# Tracing a minibinder interface on an Actinomadura sigma factor

The target is a sigma-70 family RNA polymerase sigma factor from Actinomadura.

Target sequence: MTYQRTAKVIALPLPHADDGYEELFTAHFWGLVRLATLLGADDAEDVVQDAFVRLHRRRRALRDQNAALAYLRSSVCNASRSRLRHLRMARRRHAQLALPGAEGSAEHHVVRDEDVRELLEGVAALPARQREVLVLRYWLDLSERDTAETLGIAPGTVKAHTARAIAALGKRLKDEDTV

Starting minibinder: MRLKRLFLELLKLAEEFRNSKNTKNKEEVRSELRDAFYLIGLAAQLGPNSDVVKKIIDEIEEEIEEIKKSA

The predicted pose of the binder on its target:
């Protein structure tokens, strides 16, 4: 059986007659999945699908495409942060119990190339704001102003978080030794 | 480790470009940076295929060289 993209990925979550919702999904779904993935969510497609469901509950916002997209970005950031917090707590709990757990509780996330896994772990280890600023600024190519709006912080704070994130990644790379 | 190193290098280049007042190749450098960051995200989305990821990493290295030539 060959891998196929399923109709589930294309289907809208709810049958409301508004071309704005379908247009947002078609234009932005995969970009938002990239956002969630790089923020460290191990269930990025589900995170994004849930964000679209939450947007549906705010139907009037669908008429303003820019506001809807900002809402989706903020929702994905918040959900990814919550997911990472849960993953960290689960890992700490297993370490505290000194259980190998590996036989019956093997990780359920997607198996990834070692280089990709190391990148995502390094980004996930950053403080949340630093991680989010890097992803929004450089992967989504948002301005400092738009990044600040998405995160609900001041533009000057965006610049400060960017500088700190670069320094933190640089320090981690040096501490982990290079090939 | 290669991909994380390339990501850090790209971030440093992007900040150097943003802080630079010399902007003769501004649109070309911006486009090249955007392409390189997109390839990193693509690698993250592809899952376990190491041969494809290695090819993407090689493409990212080529994009970085083009950015350095353009800047």
């Amino acid at each position: 059986m060959t891998y196929q993209r399923t109709a589930k990925v294309i289907a809208l979550p709810l049958p409301h007659a508004d071309d704005g919702y379908e247009e947002l999904f078609t234009a932005h779904f995969w970009g938002l999945v990239r956002l969630a993935t790089l923020l460290g969510a191990d269930d990025a497609e589900d995170v994004v699908q849930d964000a679209f469901v939450r947007l549906h509950r705010r139907r009037r916002a669908l008429r303003d495409q820019n506001a809807a997209l900002a809402y989706l970005r903020s929702s994905v950031c918040n959900a990814s942060r919550s997911r990472l917090r849960h993953l960290r707590m689960a890992r700490r709990r297993h370490a505290q119990l000194a259980l190998p757990g590996a036989e019956g509780s093997a990780e359920h996330h997607v198996v990834r190339d070692e280089d990709v896994r190391e990148l995502l772990e390094g980004v996930a280890a950053l403080p949340a704001r630093q991680r989010e600023v890097l992803v929004l600024r450089y992967w989504l190519d948002l301005s400092e102003r738009d990044t600040a709006e998405t995160l609900g912080i001041a533009p000057g704070t965006v610049k400060a978080h960017t500088a700190r994130a670069i320094a933190a990644l640089g320090k981690r790379l040096k501490d982990e030794d290079t090939v | 480790m290669r991909l994380k190193r390339l990501f850090l290098e790209l971030l440093k280049l992007a900040e150097e470009f943003r802080n630079s007042k010399n902007t003769k190749n501004k649109e070309e450098v911006r486009s090249e940076l955007r392409d390189a960051f997109y390839l990193i995200g693509l690698a993250a989305q592809l899952g376990p295929n190491s041969d494809v990821v290695k090819k993407i990493i090689d493409e990212i290295e080529e994009e970085i060289e083009e950015i350095k030539k353009s800047a």

Every structure here is a computed model of target and binder, and every binding outcome is a prediction, not a measurement.

## 1. L3P, E15V, R18M and Q45L

In the starting design, our first reference, binder L3 lies against target D115, V116 and L119, its backbone hydrogen-bonded to D115. E15 hydrogen-bonds to target Y138, R18 pairs with target E144, and Q45 rests on target R34.

The modelled interface deteriorates sharply, leaving no reliable pose. Proline lacks an amide hydrogen and may disrupt the anchoring of helix 1, but the polar interactions of E15 and R18 are sacrificed too.

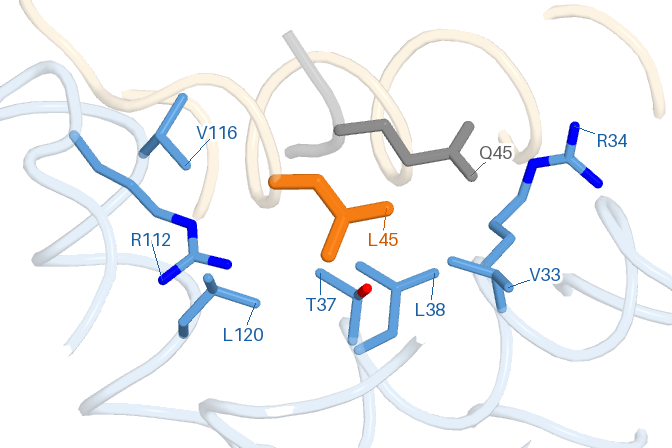
Q45L overlaid on the reference pose near target R34, T37 and L38, with the old side chain gray, the new one orange and target residues blue. Each close-up shows one of several predicted models, with close polar atoms joined by dashes; the description keeps to bonds found in a majority of the models.

## 2. I40T and G41A

Both sites are on binder helix 2. I40 contacts target W139, while G41 only grazes target R34, L38 and W139.

The modelled interface improves, and this variant becomes the reference. T40 hydrogen-bonds to W139, the methyl of A41 settles against it, and binder Q45 gains a hydrogen bond to target R34. Small side chains seem to suit the tryptophan's surroundings, though either mutation could be responsible.

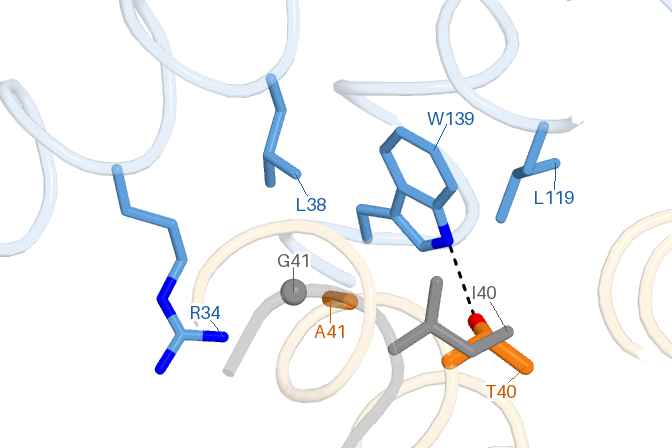
G41A and I40T with target R34, L38, L119 and W139.

## 3. A14Y, F37W, A41E and S50D

Binder A14 brushes target Y138, F37 leans on the same ring, and A41 touches target W139. S50 has no steady partner.

Here the modelled interface deteriorates severely, and the binder cannot be placed with confidence. Larger rings may crowd Y138, and a carboxylate is probably a poor substitute for the methyl against W139.

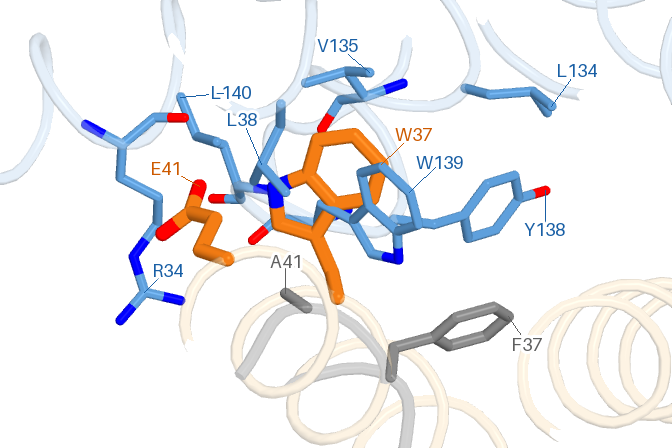
F37W and A41E overlaid on the reference pose, near target Y138 and W139.

## 4. F7Y, L8Y, L11F and R34E

Binder F7, L8 and L11 form the hydrophobic face of helix 1, covering target L119, L134, Y138, W139, I166 and L169. Binder R34 sits against target D141.

No dependable pose emerges, and the modelled interface deteriorates greatly. The added bulk and hydroxyls may not fit this nonpolar surface, and the charge reversal would put an acid beside D141.

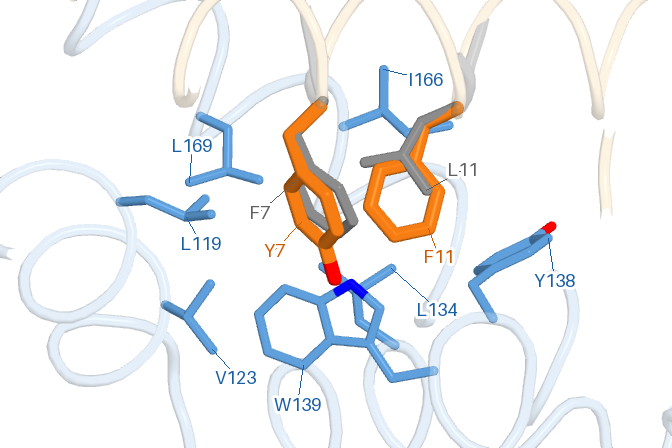
F7Y and L11F overlaid on the reference pose, among target L119, L134, Y138, W139 and L169.

## 5. E15A and A44D

Binder E15 hydrogen-bonds to target Y138 and lies along T162 and I166, while binder A44 touches target L120.

The modelled interface deteriorates steeply, again without a credible pose. Alanine cannot make the bond to Y138, and aspartate would press a charge against a leucine. Either cost might be enough.

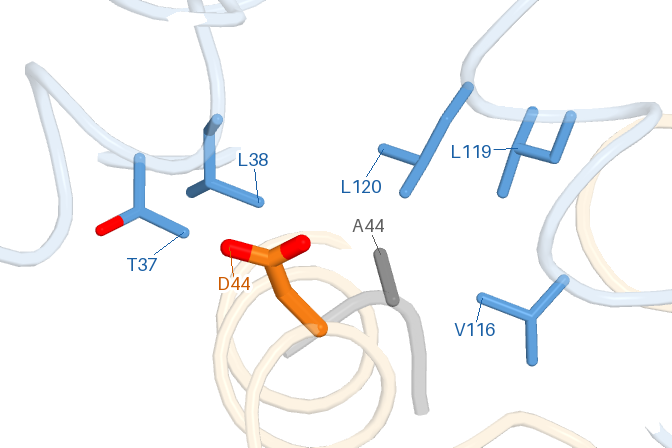
A44D overlaid on the reference pose, near target L38, V116, L119 and L120.

## 6. F7M and E15L

Binder F7 sits among target L119, W139 and L169, and E15 is the partner of target Y138.

A large deterioration of the modelled interface follows, with the binder's position left uncertain. Flexible methionine may fill the site less well than a flat ring, and leucine offers Y138 no hydrogen bond. The two effects cannot be separated.

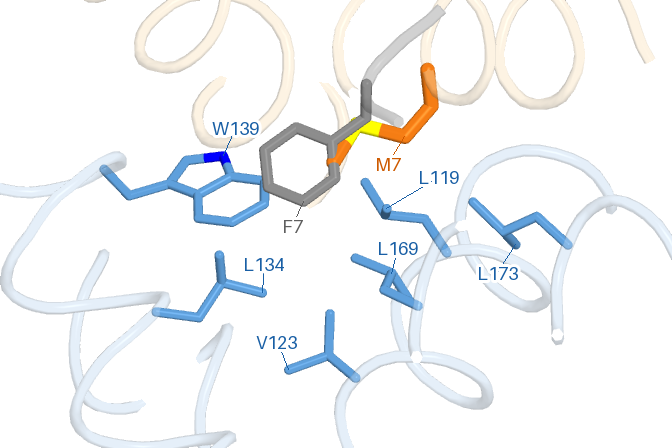
F7M among target L119, V123, L134, W139 and L169.

## 7. K4L and Y38L

Binder K4 lies across target L119 and L173 and forms a salt bridge with E176, but its charge is also close to target R172. Binder Y38 scarcely reaches target R34.

The modelled interface improves substantially, making this the new reference. L4 keeps both leucine contacts, while the new leucine at binder position 38 stays peripheral. Binder S50 also hydrogen-bonds to target D113. I suspect that nonpolar packing without repulsion from R172 outweighs the lost salt bridge, although K4L is not tested alone.

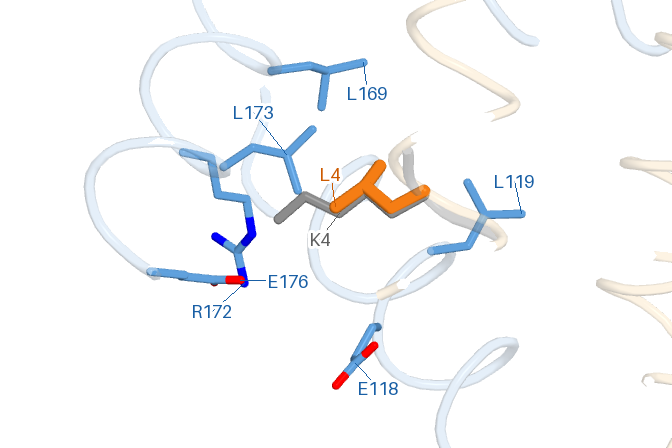
K4L with target L119, R172, L173 and E176.

## 8. L3E and A44Y

Binder L3 nestles against target D115, V116 and L119, and A44 meets target L120.

The modelled interface deteriorates, so the reference stays. Y44 reaches widely, to target L38, L119, L120, V123 and W139. However, E3 gives up D115 and V116, the backbone of binder R2 releases D115, and L4 slips off target L119. The tyrosine's new contacts apparently do not compensate for a displaced N-terminus.

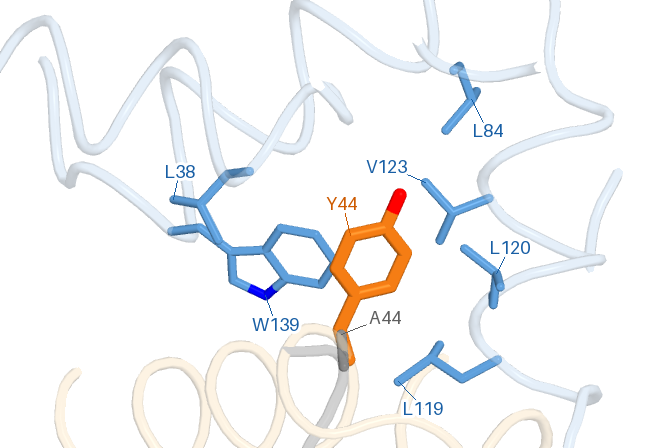
A44Y near target L38, L120, V123 and W139, with the old binder overlaid on the new pose.

## 9. F7A, L8M, L11F and E15K

Binder F7 spans target L119, L134, W139 and L169. L8 and L11 continue along target I166, L173 and Y138, whereas E15 makes only glancing contact in this reference.

The modelled interface deteriorates markedly. M8 and F11 broaden their contacts, but A7 hardly reaches L119, K15 only skims Y138, and binder M1 and L3 lose backbone bonds to target E118 and D115, respectively. Larger neighbours seem unable to replace the ring at position 7.

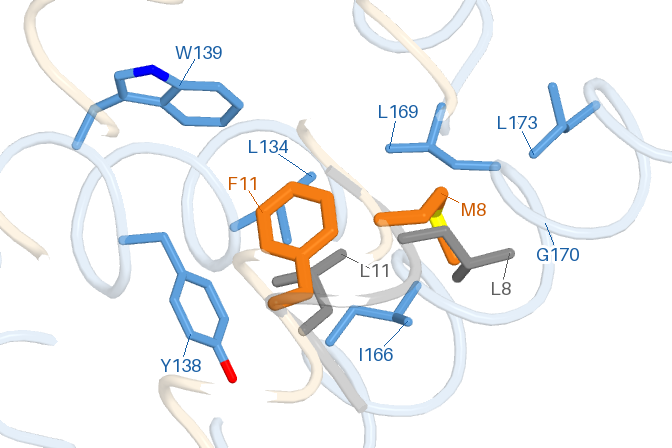
L11F and L8M with target L134, Y138, W139, I166 and L169.

## 10. M1S, A14S, L33I and G47E

Binder M1 bonds through its backbone to target D115 and E118. A14 skims target Y138, L33 has no regular contact, and G47, in the loop after helix 2, hovers near target V111, R112 and D113.

With these mutations the modelled interface improves, and all are carried forward. E47 forms a salt bridge with R112 and lays its side chain against target V116 and L120, while binder A44 shifts onto target W139. S1 preserves the backbone bonds, and S14 and I33 add no real contact. G47E is thus the likeliest contributor, though it is not isolated.

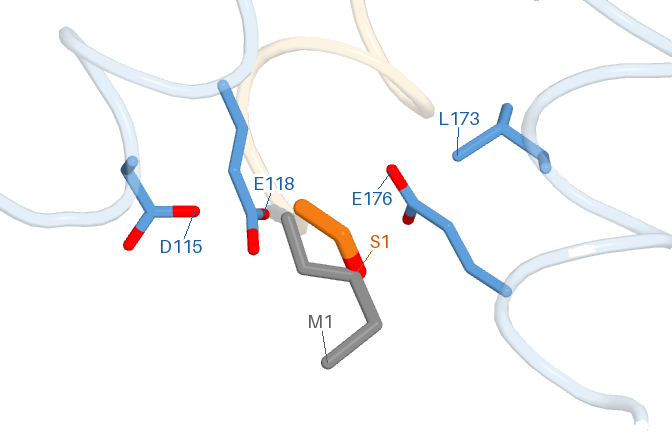
M1S with target D115, E118, L173 and E176.

## 11. V29T and I57A

Binder V29 has no consistent target contact, and I57, on helix 3, rests on target D115.

The modelled interface is essentially unchanged, and the reference is kept. Neither new residue engages the target, and binder L3 loses its backbone bond to D115. That bond and the I57 contact appear dispensable here.

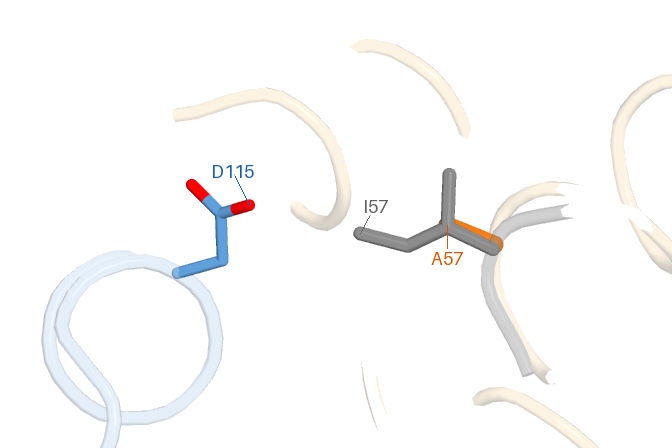
I57A beside target D115.

## 12. F7L, D35E, T40V and V53I

Binder F7 fills its hydrophobic site, and T40 hydrogen-bonds to target W139. V53 touches target D113 and V116, while D35 has no lasting partner.

Conservative as these mutations look, the modelled interface deteriorates heavily. L7 retains only target L119, V40 trades the W139 bond for contact with L119, and binder Q45 loses its bond to target R34. I53 keeps its partners and E35 finds none, so the loosened hold around W139 is the probable cause.

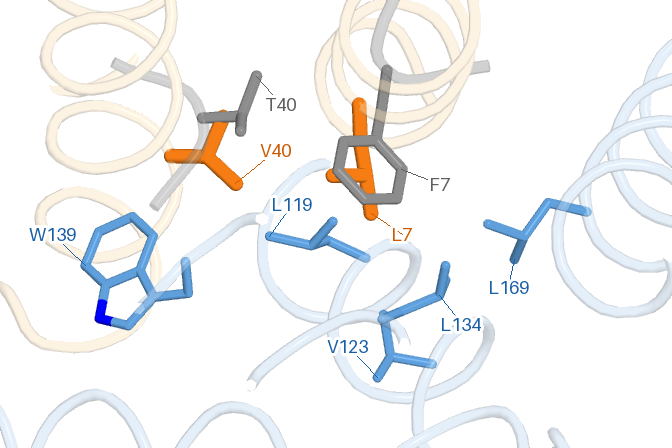
F7L and T40V with target L119, L134, W139 and L169.

## 13. T40I and E47V

Binder T40 bonds to target W139, and E47 pairs with target R112 while covering V116 and L120.

The result is a major deterioration of the modelled interface. I40 still touches W139 but cannot hydrogen-bond to it, and V47 contacts only target V110. Binder A44 also leaves W139. Greater hydrophobicity seems a poor exchange for well-placed polar groups at these sites.

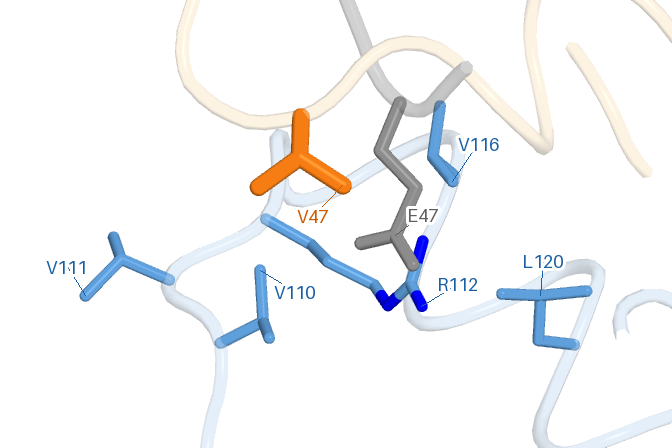
E47V with target V110, R112, V116 and L120.

## 14. L3F, F7Y, E47I and S50H

Binder L3 sits on target D115, V116 and L119, next to F7, which reaches across to target L134. E47 pairs with target R112, and S50 bonds to target D113.

Once more the modelled interface deteriorates greatly. F3 keeps its side-chain partners and H50 its hydrogen bond, but F3 loses the backbone bond to D115, Y7 loses L134, and I47 barely meets R112. The missing salt bridge and a hydroxyl in a nonpolar site are both plausible causes.

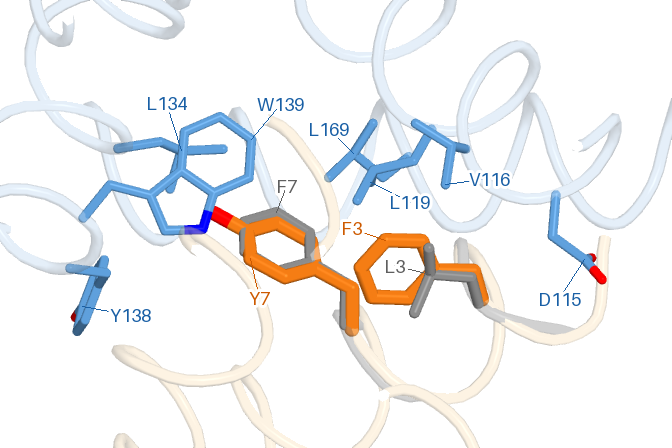
F7Y and L3F with target D115, V116, L119, L134 and W139.

## 15. L3S and L11F

Binder L3 covers target D115, V116 and L119, and L11 fits among target L134, Y138 and I166.

The modelled interface deteriorates by a wide margin. S3 adds hydrogen bonds to D115 but loses V116, and F11 exchanges L134 for target T162. Binder S1 lets go of its backbone bonds to target D115 and E118, and L4 leaves L119. Helix 1 probably sits differently, and the new polar contacts do not make up for it.

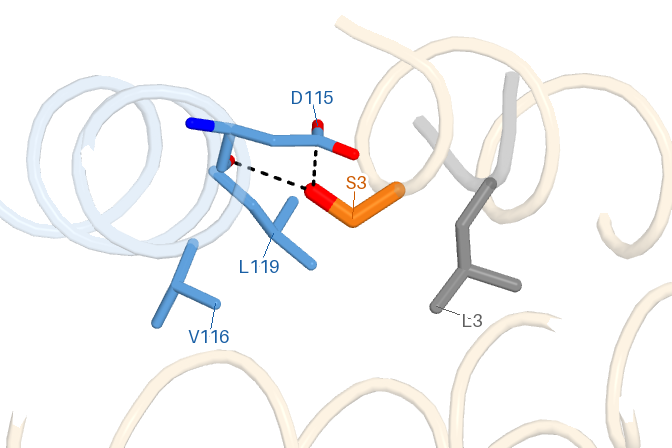
L3S with target D115, V116 and L119.

## What the predictions favor

The best design is variant 10, which carries M1S, K4L, A14S, L33I, Y38L, I40T, G41A and G47E. Its modelled interface is confidently predicted and greatly improved over the start.

Final sequence: SRLLRLFLELLKLSEEFRNSKNTKNKEEVRSEIRDAFLLTALAAQLEPNSDVVKKIIDEIEEEIEEIKKSA

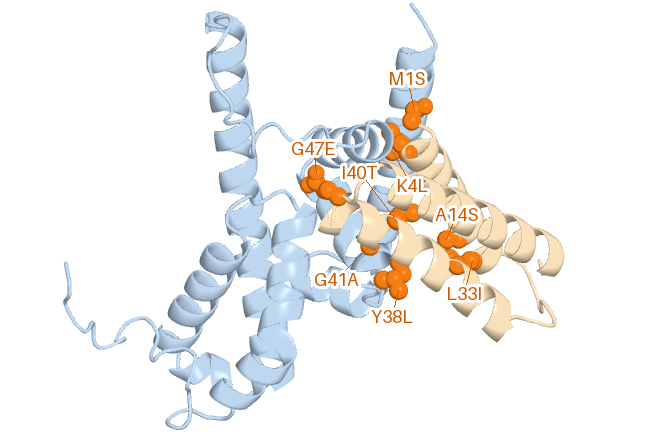
The final complex, with the target pale blue, the binder pale orange and side chains that differ from the start as orange spheres.

The predictions favor a hydrophobic face on binder helix 1, with leucines at 3, 4, 8 and 11 and phenylalanine at 7, laid over target V116, L119, L134, W139, I166, L169 and L173. Polar contacts flank it: the N-terminal backbone meets target D115 and E118, while binder E15 and R18 meet target Y138 and E144.

On helix 2, the models prefer small residues around target W139, with hydrogen-bonding threonine at 40 and alanines at 41 and 44. They also favor glutamate at 47, facing target R112. Binder positions 29 and 57 look tolerant.

The changes to avoid are replacing L3, F7 or E15, enlarging L11, putting acids at 41 or 44, and making T40 or E47 nonpolar. Each was tried only alongside other mutations, so these cautions are inferences from the predicted pattern.